User: How can a nanobody grip a site where acidic side chains sit among hydrophobic ones along a strand, flanked by loops? The target is a bacterial protein containing the L25 domain of large ribosomal subunit protein bL25.

Target: MTERVLTAWVRSCQEIGTRPSRRLRRQGFIPAVVYGKSVPNGNLPIKLDASEVRKVLGPTIPELKIPVRLRVHMGDDVLEFDTVLQEVQWDPMRLDYRHLDFFVPAIAEEKAQPEELAPAA

Starting nanobody: QVQLVESGGGLVQTGGSLRLSCAASGRTPSIKAMGWFRQAPGKEREFVSSINLNSGIRFYANSVKGRFTISRDNAKNTVYLQMNSLKAEDTAVYYCAAQRKDTASRMRHDQADYWGQGTQVTVSS

Predicted complex (target, then binder):
Amino acid sequence: MTERVLTAWVRSCQEIGTRPSRRLRRQGFIPAVVYGKSVPNGNLPIKLDASEVRKVLGPTIPELKIPVRLRVHMGDDVLEFDTVLQEVQWDPMRLDYRHLDFFVPAIAEEKAQPEELAPAA
Amino acid sequence: QVQLVESGGGLVQTGGSLRLSCAASGRTPSIKAMGWFRQAPGKEREFVSSINLNSGIRFYANSVKGRFTISRDNAKNTVYLQMNSLKAEDTAVYYCAAQRKDTASRMRHDQADYWGQGTQVTVSS
Repeated sequence: MTERVLTAWVRSCQEIGTRPSRRLRRQGFIPAVVYGKSVPNGNLPIKLDASEVRKVLGPTIPELKIPVRLRVHMGDDVLEFDTVLQEVQWDPMRLDYRHLDFFVPAIAEEKAQPEELAPAA
Repeated sequence: QVQLVESGGGLVQTGGSLRLSCAASGRTPSIKAMGWFRQAPGKEREFVSSINLNSGIRFYANSVKGRFTISRDNAKNTVYLQMNSLKAEDTAVYYCAAQRKDTASRMRHDQADYWGQGTQVTVSS
């Protein structure tokens, strides 16, 4: 089974809001958000190419909680998140995606017990 | 104290692949991020890639995106850098670095607490 990978770009402050989101959709983008405790500011507004979204997630509403790897361009860096598709907002009049929510779960680590350090010899 | 040992460097043709490994030993639970920097002759050490060990968020310099992949093996305290589609400009000494501070950003040179000795990667035409 092929892993789902989507490319995204951080939205500027001028690309956030109701009117800018309509413009983004007319330009072939889907506004979205990546969120979680480890995400910068807890919440990172992004946009994705609508054609790529339809190719990867399908032309109809997909099952939620599916894993999606996001490659997000932010300035001169590329961030890669292992996410789950938490929510889909669907536009029934356009028969297309309106907004996507991607959640970054915490990675389970083997927690070390609190260390009791012996005095250095 | 954490010791970092790199391996996997070598000579490879343009378009080829290499996989670097960095094994961490010592007080590894204190490490919150690991990553790779590189230094070509006559140039300053530059960021290549890093991974936050708590979140799994991975960072790549734009120059290596789509060609390099960072991953981890938590059971062995080892981080890997898979380098594909290598170019002559990738020739450098590659250094593993580790950081104790948990941040939401890529690893920074001045925040790295531990460094490996470096492994040479040479990409020939």

Advisor: It has to satisfy backbone, charge and shape together. Numbering each chain sequentially, binder R58, Y60 and N62 start with backbone hydrogen bonds to target E80, V78 and D76, while binder I57 and F59 cover target F81 and L79. All structures and binding effects here are computed, not measured. Each step mutates the template, meaning the best binder so far.

User: What does N54L+I57T do in CDR2?

Advisor: It scores far below the start. N54 only grazes target I107 and E109, whereas I57 rests against target S38 and F81. The variant has no reliable pose, but smaller, polar threonine may cover that aromatic ring poorly.

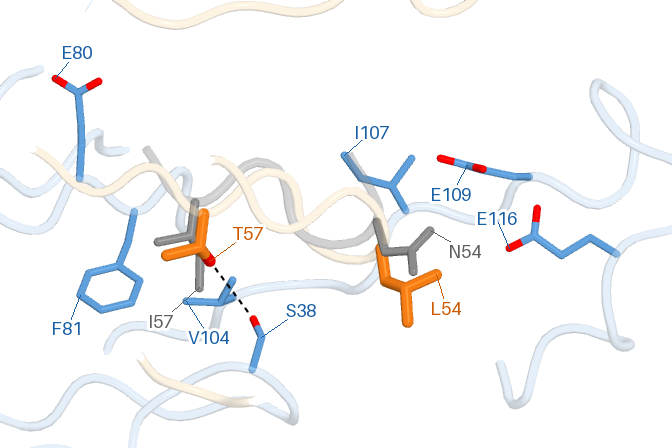
N54L+I57T near target S38, F81 and I107, with old side chains gray, new ones orange and target residues blue. Dashes in these pictures mark polar contacts in a single prediction; the discussion ignores those that don't recur across predictions.

User: And R27H+F59I?

Advisor: This pair is expected to enhance affinity and becomes the template. In CDR2, I59 keeps phenylalanine's contact with target L79 and adds target D77. In CDR1, H27 loses arginine's faint touch on target L117. This step alone cannot divide the credit.

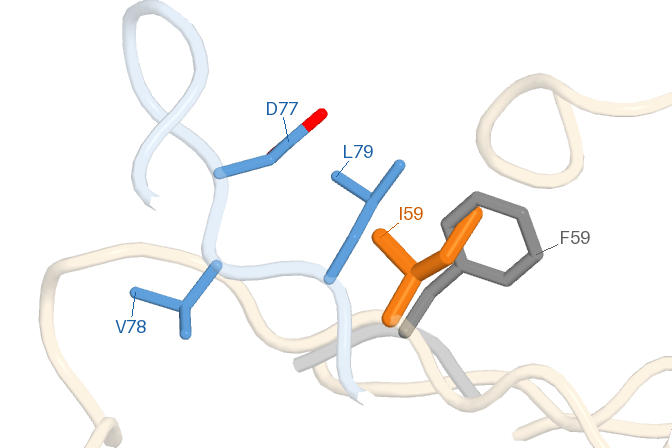
F59I beside target D77, V78 and L79.

User: What about S55D+R58D?

Advisor: It is predicted to destabilize the complex greatly. S55 lies against target S38, and R58 forms salt bridges with target E80 and D82, despite target R69 nearby. No dependable pose emerges, but aspartate at 58 would plausibly repel those acids.

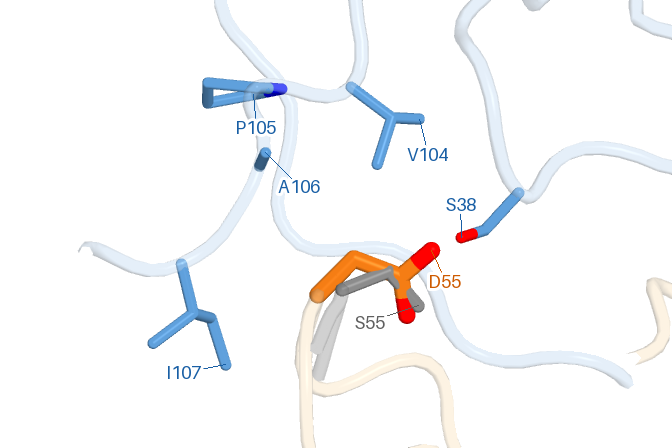
S55D laid onto the template's pose, near target S38, V104 and I107.

User: How does L53W+I57F fare?

Advisor: It scores far below the template. CDR2's L53 hardly reaches target I107, while I57 nestles among target S38, V39 and F81. The larger rings may not fit, though the variant cannot be placed with confidence.

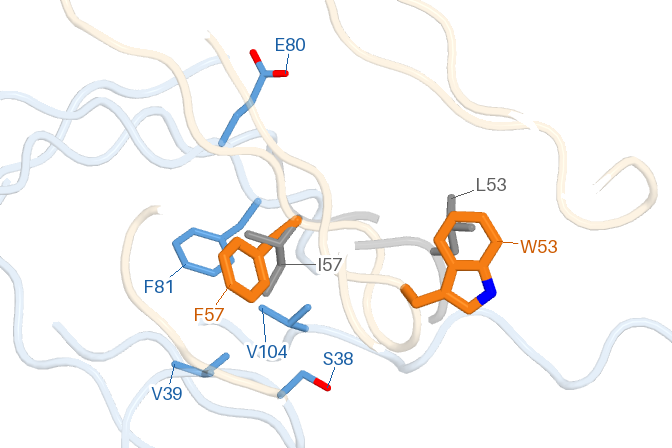
L53W+I57F near target S38, V39 and F81.

User: What if I59F restores the phenylalanine?

Advisor: That is expected to reduce affinity. F59 touches target L79 but loses target D77, and the pose shifts, with binder Y60 gaining a hydrogen bond to target E80. Because H27 stays, this step isolates a preference for isoleucine, perhaps for its compact, branched shape.

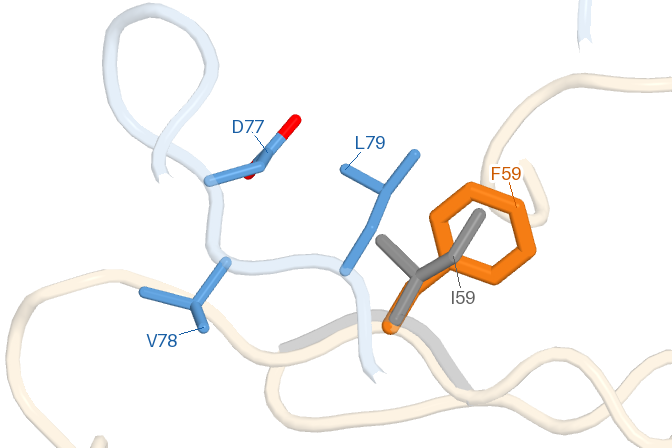
I59F beside target D77, V78 and L79.

User: And R58V alone?

Advisor: A large reduction in affinity is predicted, with no trustworthy pose. Valine suits a strand but cannot replace arginine's salt bridges to target E80 and D82, suggesting that backbone pairing alone is insufficient here.

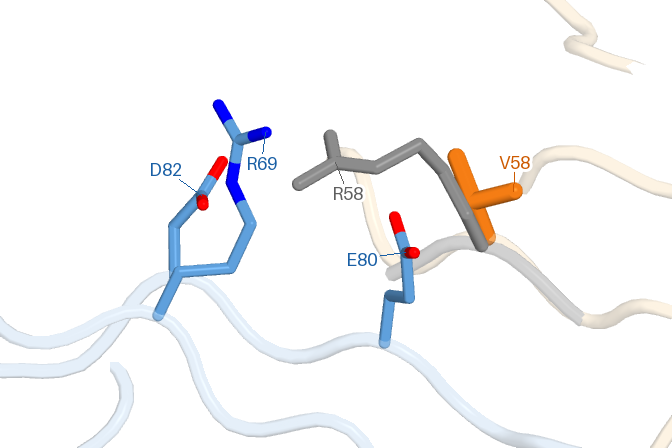
R58V near target R69, E80 and D82.

User: What happens with I57T+I59F?

Advisor: It scores far below the template. The isoleucines cover target S38, V39, F81, D77 and L79, and their replacements' contacts are uncertain. Since I59F alone costs less, threonine appears to add its own penalty.

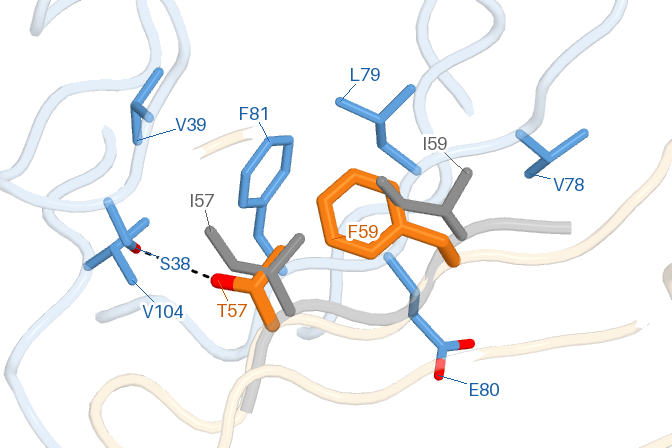
I57T+I59F near target V39, L79 and F81.

User: How about S55M+R106K?

Advisor: Strong destabilization of the complex is predicted. S55 meets target S38, and CDR3's R106 forms a salt bridge with target D77. Methionine may crowd the loop, or lysine may pair less well; without a reliable pose, neither explanation is established.

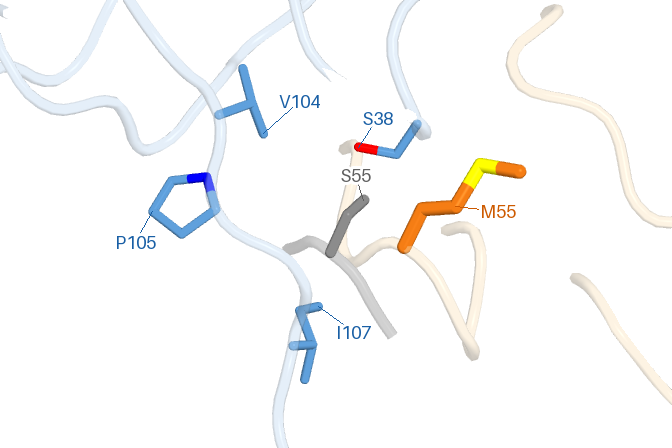
S55M near target S38, V104 and I107.

User: And R58K+I59Y?

Advisor: This is expected to reduce affinity sharply, and the binder's placement is unclear. Lysine keeps the charge but lacks arginine's forked group for bridging target E80 and D82. Tyrosine may also be too bulky beside target D77 and L79.

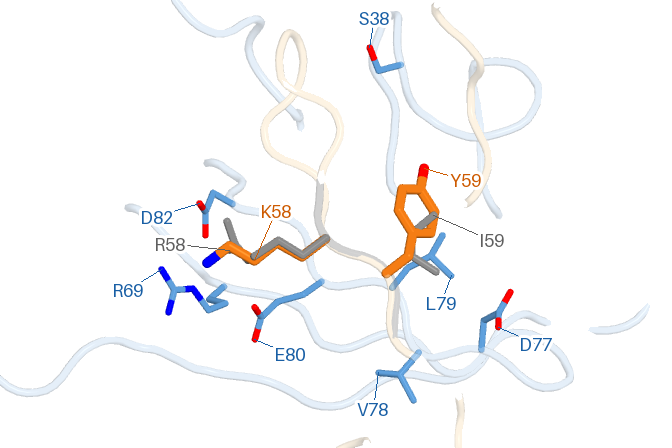
R58K+I59Y laid onto the template's pose, near target L79, E80 and D82.

User: What does S55W do?

Advisor: It scores far below the template and yields no convincing pose. Serine fits against target S38, and there is probably too little room for tryptophan between the target's loops.

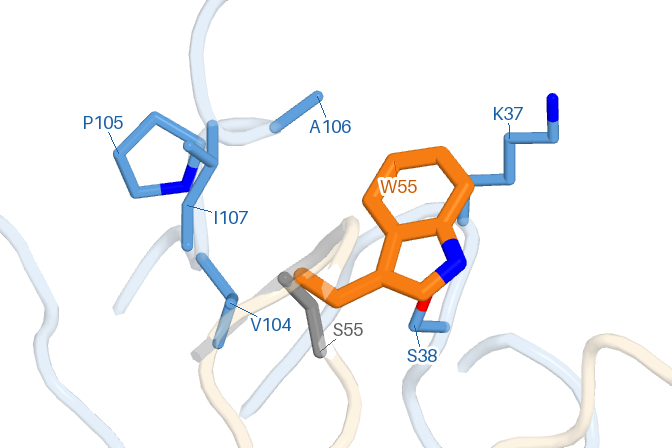
S55W laid onto the template's pose, near target K37, S38 and P105.

User: What about I57L+I59Q?

Advisor: The pair is predicted to destabilize the complex severely, leaving its geometry uncertain. Leucine changes the branching that meets target V39 and F81, and glutamine puts a polar amide where isoleucine covers target L79. Either could be responsible.

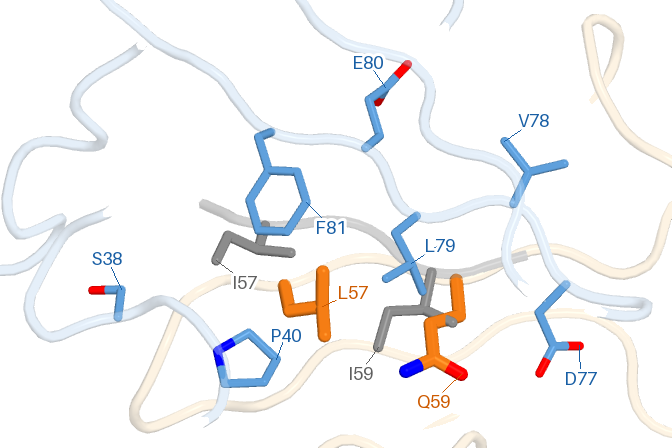
I57L+I59Q near target S38, L79 and F81.

User: And N54I+D102N?

Advisor: It scores about level with the template, which is retained. The pose shifts: position 54 trades a glancing contact with target I107 for packing against target E110, while CDR3's position 102 brushes target A112 instead of S38. The new contacts bring no evident net gain.

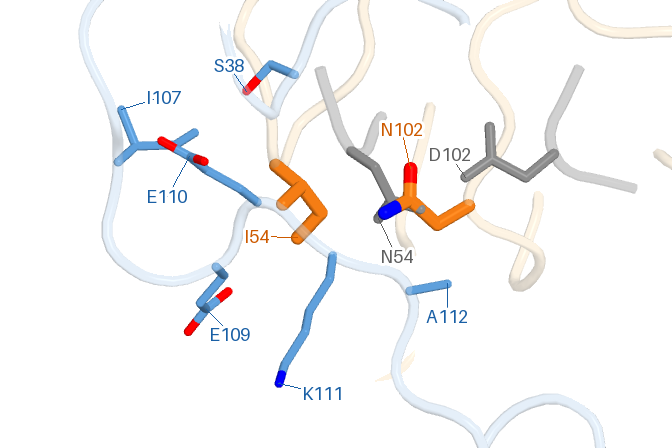
N54I+D102N near target S38, I107, E110 and A112.

User: How does L53S+R58P fare?

Advisor: Predicted affinity is greatly reduced, with no settled pose. L53 has little contact to lose at target I107. Proline, however, lacks both arginine's charge and a backbone NH, so it could disrupt the salt bridges and the strand pairing at target E80.

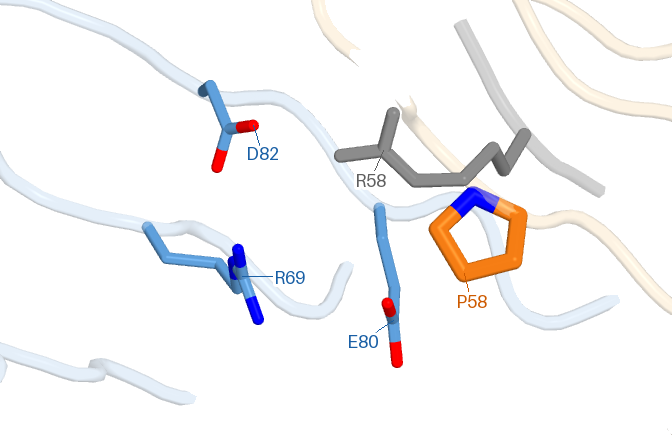
R58P near target R69, E80 and D82.

User: And L53M+R58T?

Advisor: This scores far below the template too. The new contacts are unresolved, but short, neutral threonine cannot form salt bridges with target E80 and D82. That fits R58V, although methionine may contribute.

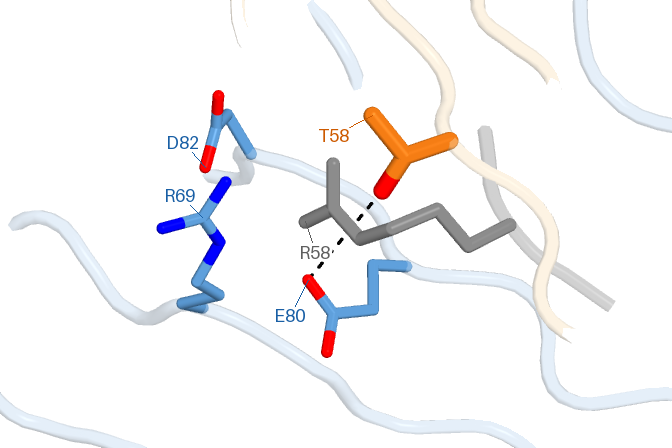
R58T near target R69, E80 and D82.

User: What does I59K do?

Advisor: It is expected to reduce affinity. Lysine might seem a partner for target D77, yet no reliable pose supports that pairing. Isoleucine's fit against target D77 and L79 probably matters more than added charge.

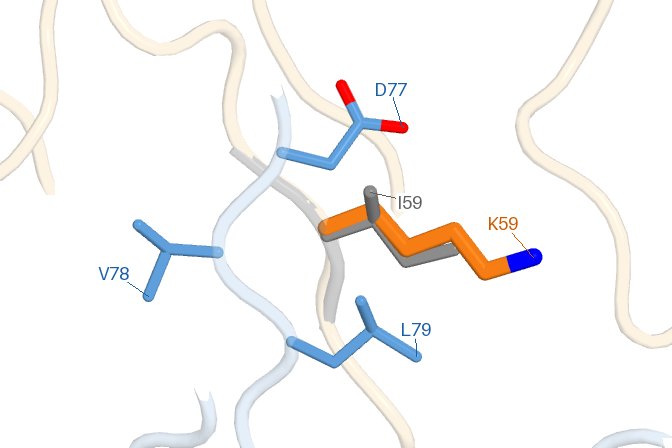
I59K beside target D77, V78 and L79.

User: What about N52E+S55L?

Advisor: It scores below the template. In CDR2, N52 skims target S38 and S55 leans on it. The variant's placement is doubtful, but crowding by leucine would fit the other substitutions at 55. Glutamate's effect is not isolated.

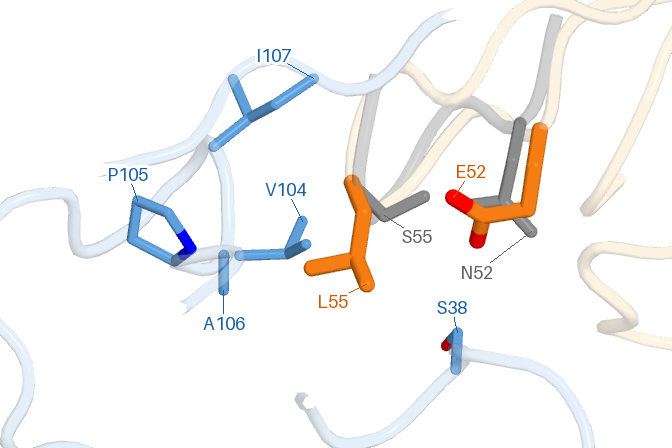
N52E+S55L near target S38, V104 and I107.

User: And N54L alone?

Advisor: It is predicted to stabilize the complex greatly and becomes the template. Where asparagine only grazes target I107, L54 makes a backbone hydrogen bond to it and lies against target K37. Binder S55 also gains contact with K37, binder D102 forms a salt bridge to it, and binder N52 hydrogen-bonds to target S38. Leucine may settle against the lysine's hydrocarbon stem and organize its neighbors. This points to I57T as the liability in the first step.

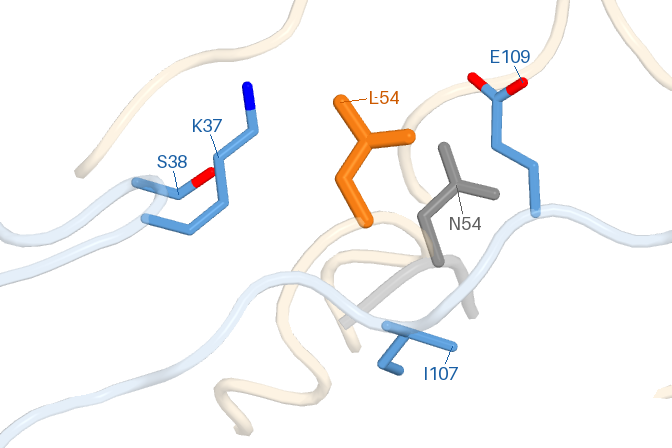
N54L near target K37, S38 and I107.

User: What happens with P29S+I57T?

Advisor: It scores far below the new template. I57 contacts target S38, V39, F81 and V104, but T57 keeps only F81. Binder L54 and S55 lose target K37, and binder N52 loses its bond to target S38, although binder A104 gains target V39. CDR1's position 29 has no steady contact either way, so threonine is the likelier cause.

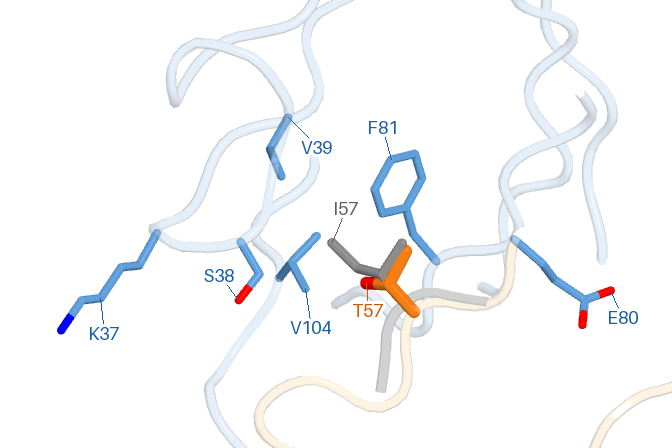
I57T near target S38, V39, F81 and V104.

User: Which design is best overall?

Advisor: R27H+N54L+F59I, which scores far above the start, with moderate confidence in its predicted interface.

Its sequence: QVQLVESGGGLVQTGGSLRLSCAASGHTPSIKAMGWFRQAPGKEREFVSSINLLSGIRIYANSVKGRFTISRDNAKNTVYLQMNSLKAEDTAVYYCAAQRKDTASRMRHDQADYWGQGTQVTVSS

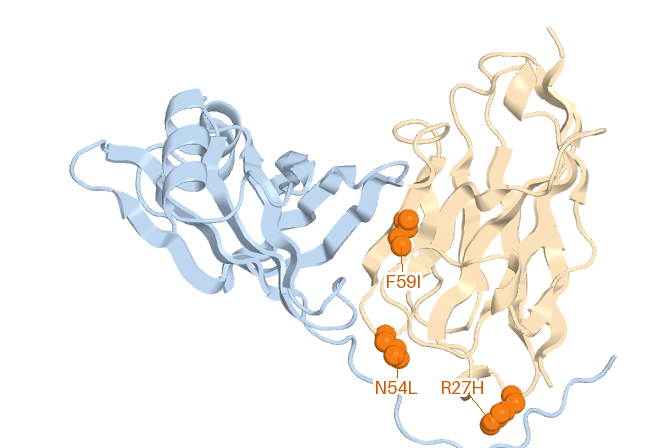
The final complex, with the target pale blue, the binder pale orange and the R27H+N54L+F59I side chains as orange spheres.

User: What does this target want from a binder?

Advisor: The predictions favor backbone pairing from binder R58, Y60 and N62 to target E80, V78 and D76, with arginine at 58 bridging target E80 and D82. Branched hydrophobic side chains flank it: I57 against target V39, F81 and V104, and I59 against target D77 and L79. At the target's loops, they favor leucine at 54 and small serine at 55, both meeting target K37. Binder D102 and R106 add salt bridges to target K37 and D77, though neither is tested alone. The changes to avoid are replacing R58, threonine at 57, bulk at 55, and an aromatic ring or lysine at 59.